A nanobody against putative cell wall binding repeat 2

A proline, its side chain closed into a rigid ring, sits in a loop beside two helices of the target, putative cell wall binding repeat 2 from Asaccharospora irregularis. That loop, the helices and nearby loops form the site for a nanobody. All structures and binding outcomes here are computed, and none has been measured.

Target sequence: MTNAYFIGGQNAISDKVISDIDKITTEDVTKNRVAGKDRADTNAKVIARFYPDANLNSVLVAKSDVLVDALTAGPLASKLQSPVVLMGSNGLSQEQSASLSGKKSPKVYQIGGGINFKSVDKLVDTLK

Starting nanobody: EVQLVESGGGLVQAGGSLRLSCVASGITLSTDYTAWYRQPPGNERDWVATIARSVTYYADSVKGRFTVSRDNAKNTLYLQMNSLEPEDTATYYCWDNKARIWGQGTLVTVSS

The predicted pose of the binder on its target:
Amino acid sequence: MTNAYFIGGQNAISDKVISDIDKITTEDVTKNRVAGKDRADTNAKVIARFYPDANLNSVLVAKSDVLVDALTAGPLASKLQSPVVLMGSNGLSQEQSASLSGKKSPKVYQIGGGINFKSVDKLVDTLK
Amino acid sequence: EVQLVESGGGLVQAGGSLRLSCVASGITLSTDYTAWYRQPPGNERDWVATIARSVTYYADSVKGRFTVSRDNAKNTLYLQMNSLEPEDTATYYCWDNKARIWGQGTLVTVSS
């Protein structure tokens, strides 16, 4: 195992887990946590860190507060090499919107139901 | 011709500070996404910090020590690096998502 990244704060992934994985990696992974103050902020930071290119293959949208939909989006996002955007009930946070600024995507996939359609339409318009 | 030119690197003792600059020519720096990356010797290029519109994002390893900023009048991206540690030793690169190119980089060496 060469390297690893850890998405989430201390309560989700403890420093002990990170240090244990560091023992079996060739890279120093103790610095590879990505976490924000909340779920939306963590999502924004993941997008900012891992998707610097303005041209995206696709974007997957899942409802932020539906765990099953977010978990289901992960494997598809990996296959499509595309970010997951966690849509809150009131749309995207300022940090999420900034992380997607200037990006274009030909495809947007909705994962699960109950996502605010006006917020999705706004996101689709910014990605054109 | 579009270019990004990084400067401001050098040798500094641990605990010291440096300010890196990235000047764009042939294009106006993006207000949507510009970023600093670094490549430590013998390692992969790592993300350091991003500024997108008015929002900044930092790698956890540099949060609180580094500050990214942009001066639009000078078409320049900055990275203020304080409390430097030997593990900050790397070649630092800027990235602009509008230009979609890398500069040549500027070497920062932090001695203990």

Numbering runs sequentially along each chain, with no antibody scheme. Each variant is built on and compared with the baseline, the best design so far.

What is the expected outcome of Y33V with R100Y? Probably much weaker binding. Binder Y33, in CDR1, lies against target A48 and P52 and hydrogen-bonds to the A48 backbone, while binder R100, in CDR3, forms a salt bridge with target D53. Valine lacks the hydroxyl and tyrosine the charge. The variant has no reliable placement, and either swap could be responsible.

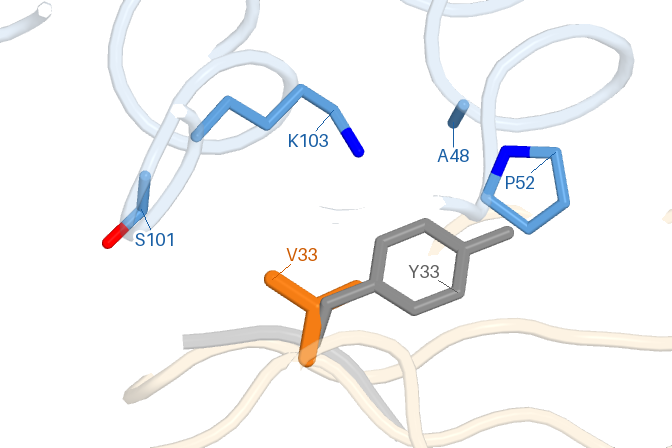
Y33V on the baseline pose near target A48 and P52, with the old side chain gray, the new one orange and target residues blue. In every panel, a dashed line is a polar contact in that particular model; the discussion ignores those that don't recur across predictions.

After V55R and Y57Q, does predicted binding go down? Yes, steeply. In CDR2, binder V55 rests on target Q94, E95 and A98. Binder Y57 touches target A44, A48 and S99 and hydrogen-bonds to the backbone of E95 and S99. Flexible polar chains may fill this space between the helices poorly, though no dependable pose shows it.

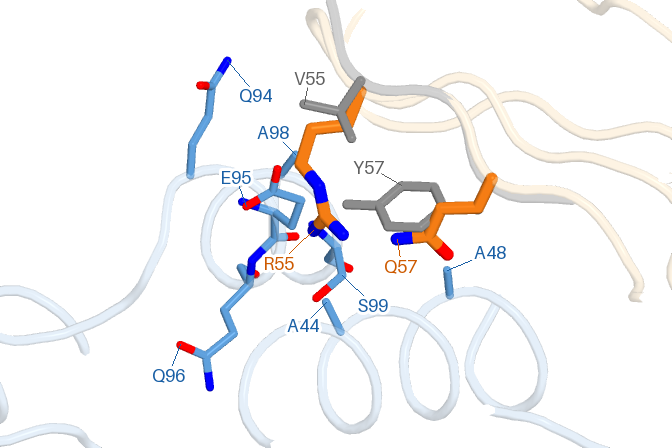
V55R and Y57Q on the baseline pose, near target A44, A48, E95 and A98.

How would R53L change the interaction? It is predicted to weaken it greatly, leaving the docking uncertain. Binder R53, in CDR2, merely leans on target S101, and that contact does not explain so large a loss.

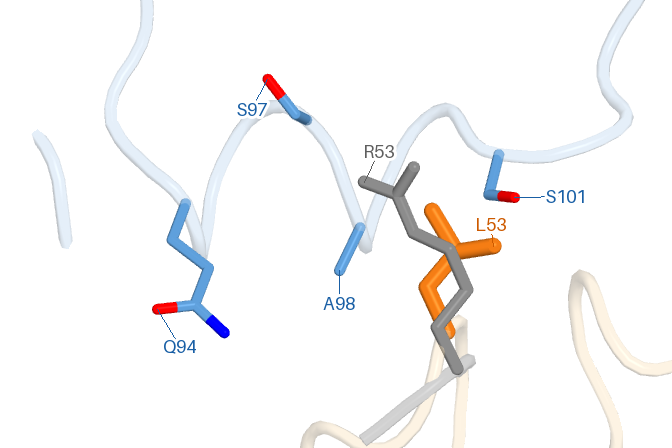
R53L on the baseline pose, near target A98 and S101.

Would N97F with R100H help or hurt? Hurt badly, the prediction says, with no convincing pose. In CDR3, binder N97 touches target A54. Phenylalanine adds bulk there, while mostly neutral histidine is a poor substitute in the salt bridge to target D53. Their effects cannot be separated.

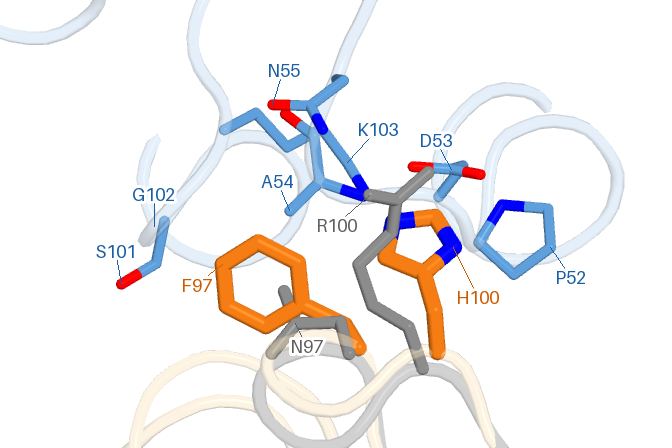
N97F and R100H on the baseline pose, near target D53 and A54.

What should we expect of R100Y alone? Probably far weaker binding, again without a settled pose. Tyrosine cannot pair with target D53 as a positive arginine does, and this swap is enough for a large predicted loss even with binder Y33 intact.

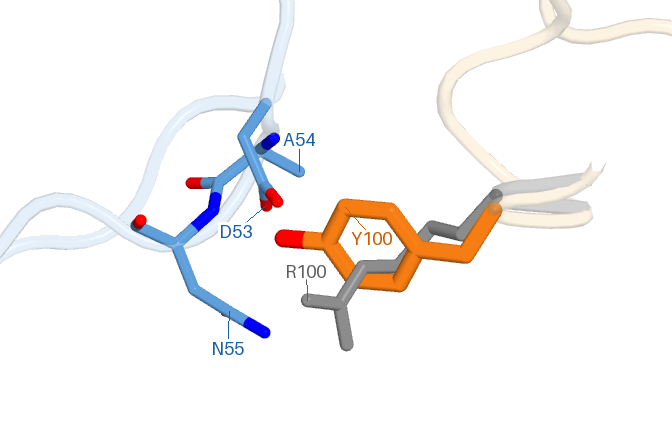
R100Y on the baseline pose, near target D53, A54 and N55.

Does predicted binding fall after R100Q? Yes, sharply, and the placement becomes unreliable. Glutamine is flexible and can donate hydrogen bonds, but it is shorter than arginine and neutral. Polarity alone seems insufficient opposite target D53.

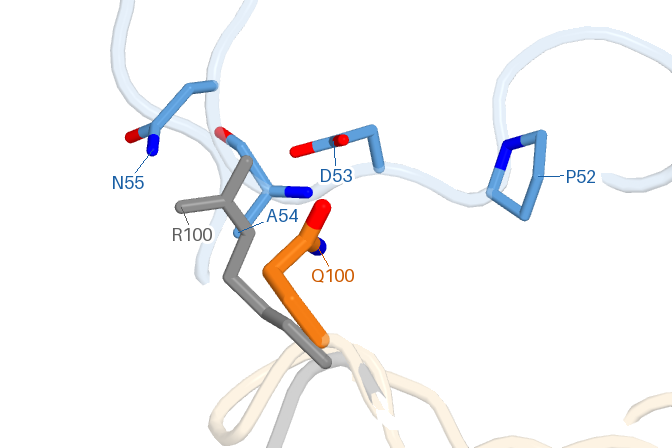
R100Q on the baseline pose, near target P52, D53 and A54.

What would Y57W do to the interaction? It is predicted to strengthen it. Tryptophan gives up tyrosine's backbone hydrogen bonds but makes one to target D41. It keeps the packing on target A44, A48 and S99 and extends it to K45, E95 and A98, so the broader ring plausibly bridges the helices better. Binder S54 also gains a hydrogen bond to target Q94. W57 joins the baseline.

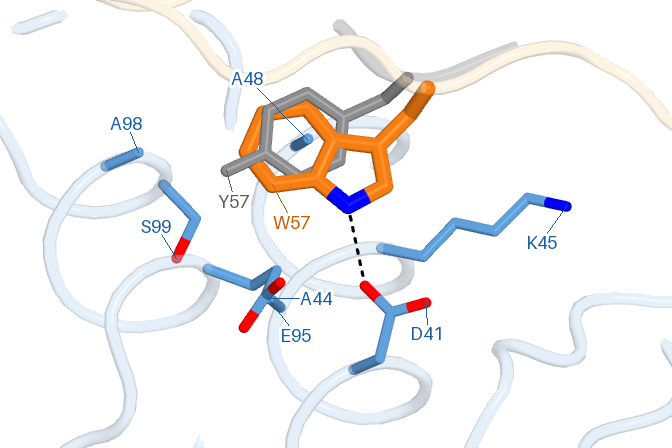
Y57W among target D41, A44, K45, A48, E95, A98 and S99.

Would W57K help or hurt? Hurt heavily, by prediction, with no trustworthy pose. Lysine could in principle pair with target D41 or E95, but its thin chain probably cannot replace a ring spread across both helices.

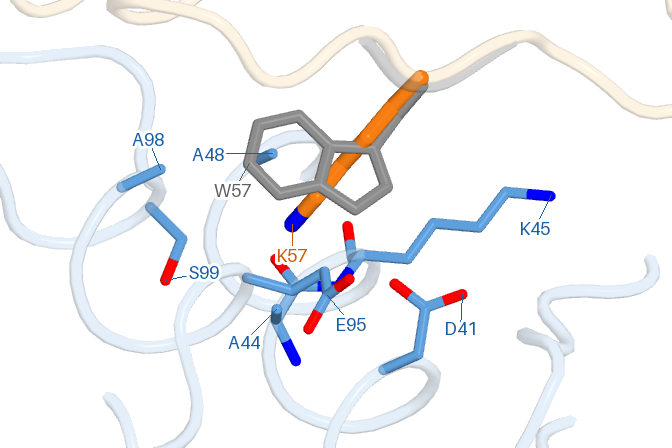
W57K on the baseline pose, near target D41, A48 and E95.

What is the expected outcome of Y33Q with Y58N? Probably improved binding. Binder position 33 leaves target A48 and P52, and its glutamine instead rests on S99 and hydrogen-bonds to the backbone of A98, S99 and S101. An amide suits the exposed backbone groups at a helix end. In CDR2, binder N58 keeps the main-chain hydrogen bond that Y58 made to target K45, while binder W95 loses its packing on target P52. The visible gain is at 33, but neither swap is isolated, and both are carried forward.

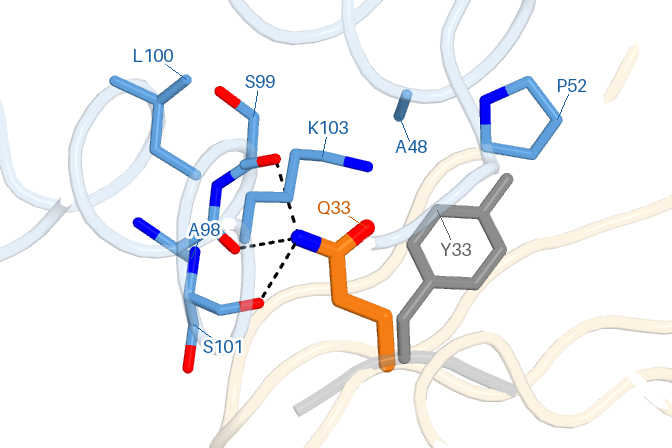
Y33Q near target A48, P52, A98, S99 and S101.

After Q33Y and W57Y, does predicted binding drop? Yes. Both tyrosines resume their old contacts, giving up glutamine's bonds at the helix end and tryptophan's bond to target D41. Binder S54 loses target Q94 too, and a salt bridge gained between binder D60 and target K45 evidently does not compensate. The baseline stays.

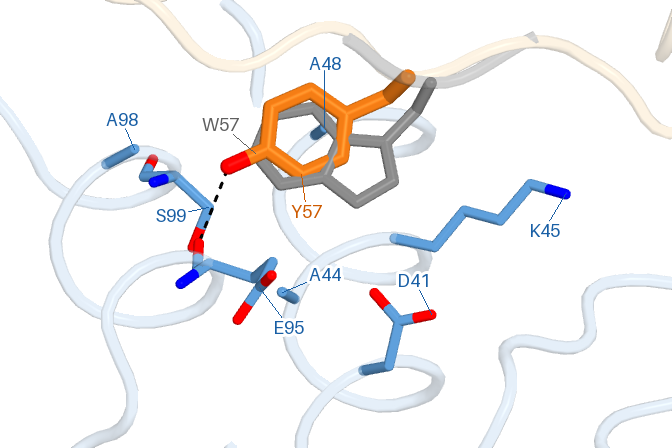
W57Y near target D41, A44, A48, E95 and S99.

How would T31A change the interaction? It likely would not, as predicted binding is about level. Neither threonine nor alanine at this binder CDR1 position keeps steady contact with the target. The baseline retains T31.

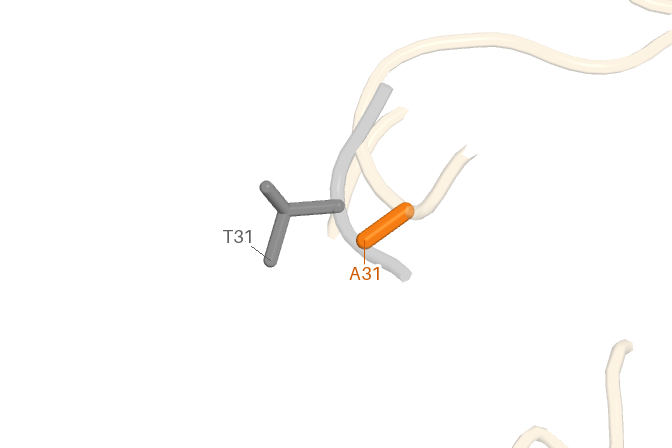
T31A, with no target residue close enough to draw.

Would R53H with N97H help or hurt? The prediction is that it hurts severely, leaving the pose in doubt. In this baseline, binder R53 both touches and hydrogen-bonds to target S101, and binder N97 lies against target A54. An imidazole ring may fit either spot poorly, but the pair does not reveal which.

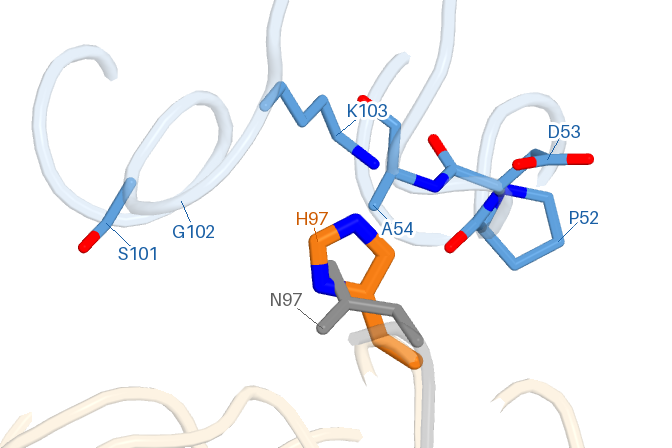
N97H near target P52, D53, A54 and S101.

What outcome is expected from S54K with R100Y? Probably much diminished binding, with no secure placement. Lysine replaces the small CDR2 serine bonded to target Q94, and tyrosine removes the salt bridge to target D53. Since R100Y alone already brought a large predicted loss, this says little about S54K.

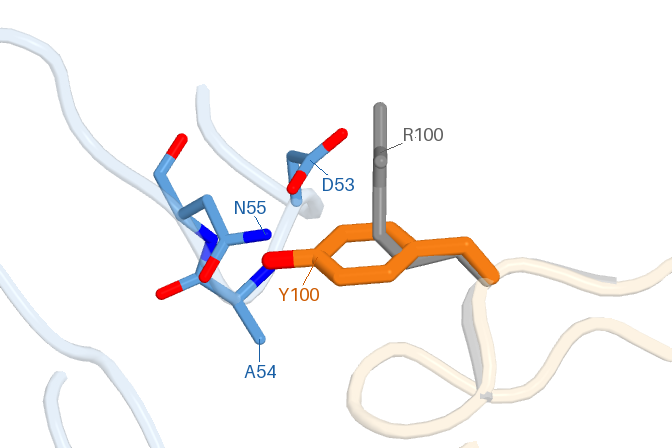
R100Y on the baseline pose, beside target D53, A54 and N55.

Does predicted binding go down after N97P? No, it goes up. Proline touches target A54 just as asparagine did. Elsewhere, binder W95 gains a hydrogen bond to the backbone of target P52, while binder R53 loses its bond to target S101. Proline restricts the backbone and may hold CDR3 in a shape that suits the target loop. P97 enters the baseline.

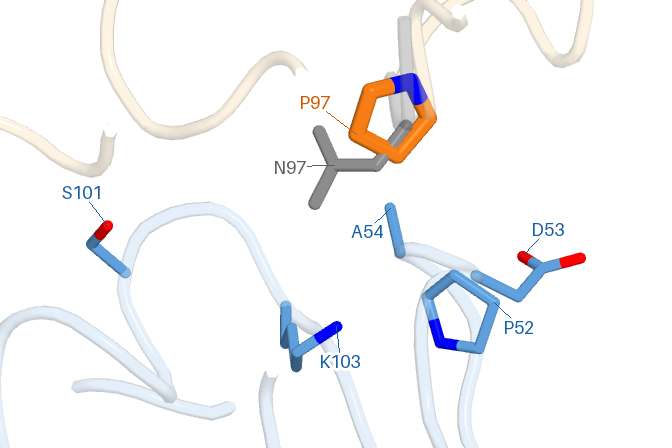
N97P near target P52, D53 and A54.

How would R53I alter the interaction? Predicted binding stays about the same. Isoleucine rests on target S101 as arginine did, and binder D32 gains a hydrogen bond to that serine. Arginine is therefore dispensable in this baseline, although the contacts do not explain why leucine fared so differently in the starting design. R53 stays.

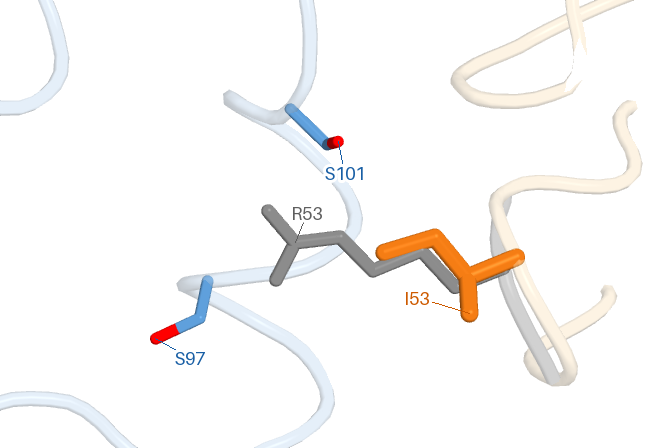
R53I near target S97 and S101.

Would W57Y with P97N help or hurt? Hurt, according to the prediction. Tyrosine regains its backbone bonds but loses target D41 and the packing on E95 and A98, while asparagine only grazes the target loops. Binder V55 gains contact with target Q94, but binder T50 leaves target A48, and binder S54 and W95 lose their hydrogen bonds. This fits the earlier gains from each single swap, and the baseline holds.

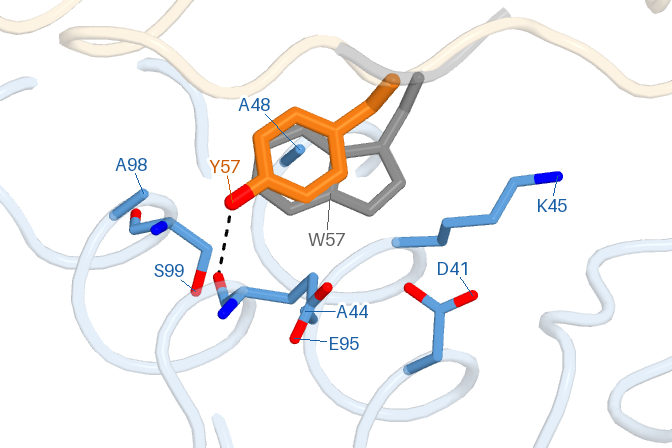
W57Y among target D41, K45, A48, E95 and S99.

What is the expected outcome of R100S? Probably far weaker binding, with no credible pose. Serine is short and uncharged, so it cannot form the salt bridge to target D53. The baseline keeps R100.

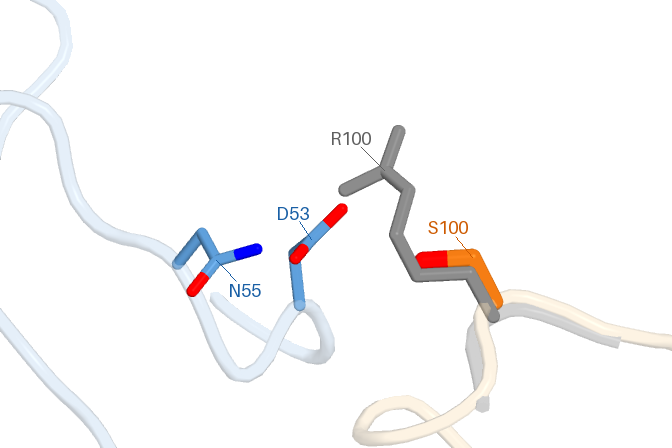
R100S on the baseline pose, near target D53 and N55.

The best design overall carries Y33Q, Y57W, Y58N and N97P. It is predicted to bind far better than the start, and its interface is modelled with confidence.

Final nanobody: EVQLVESGGGLVQAGGSLRLSCVASGITLSTDQTAWYRQPPGNERDWVATIARSVTWNADSVKGRFTVSRDNAKNTLYLQMNSLEPEDTATYYCWDPKARIWGQGTLVTVSS

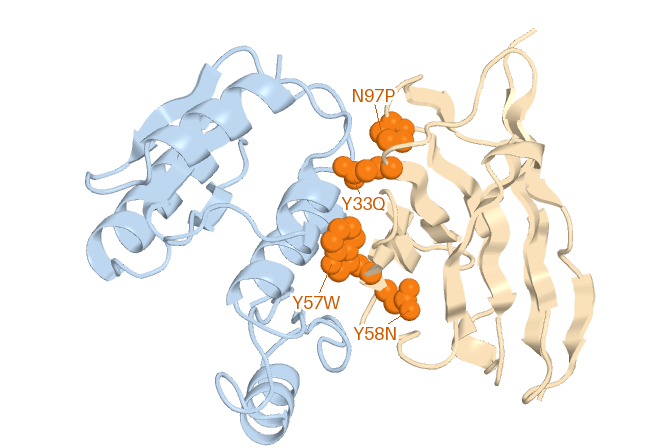
The final complex, with the target pale blue, the binder pale orange and the side chains that differ from the start as orange spheres.

The predictions favor a binder that spans both helices and grips the adjoining loop. At binder position 57 they favor tryptophan, a broad ring that packs between the helices and hydrogen-bonds to target D41. At 100 they favor arginine, long and positive, opposite target D53. At 97 they favor compact, rigid proline against target A54. Glutamine at 33, bonding to the target backbone from A98 to S101, is favored in company with N58.

The predictions argue against neutral residues at binder position 100 and lysine at 57. Glutamine at 57 and bulky aromatics at 97 are also suspect, though tried only alongside other swaps. Position 31 tolerates alanine, and position 53 needs caution, since similar side chains give very different predictions there in different baselines.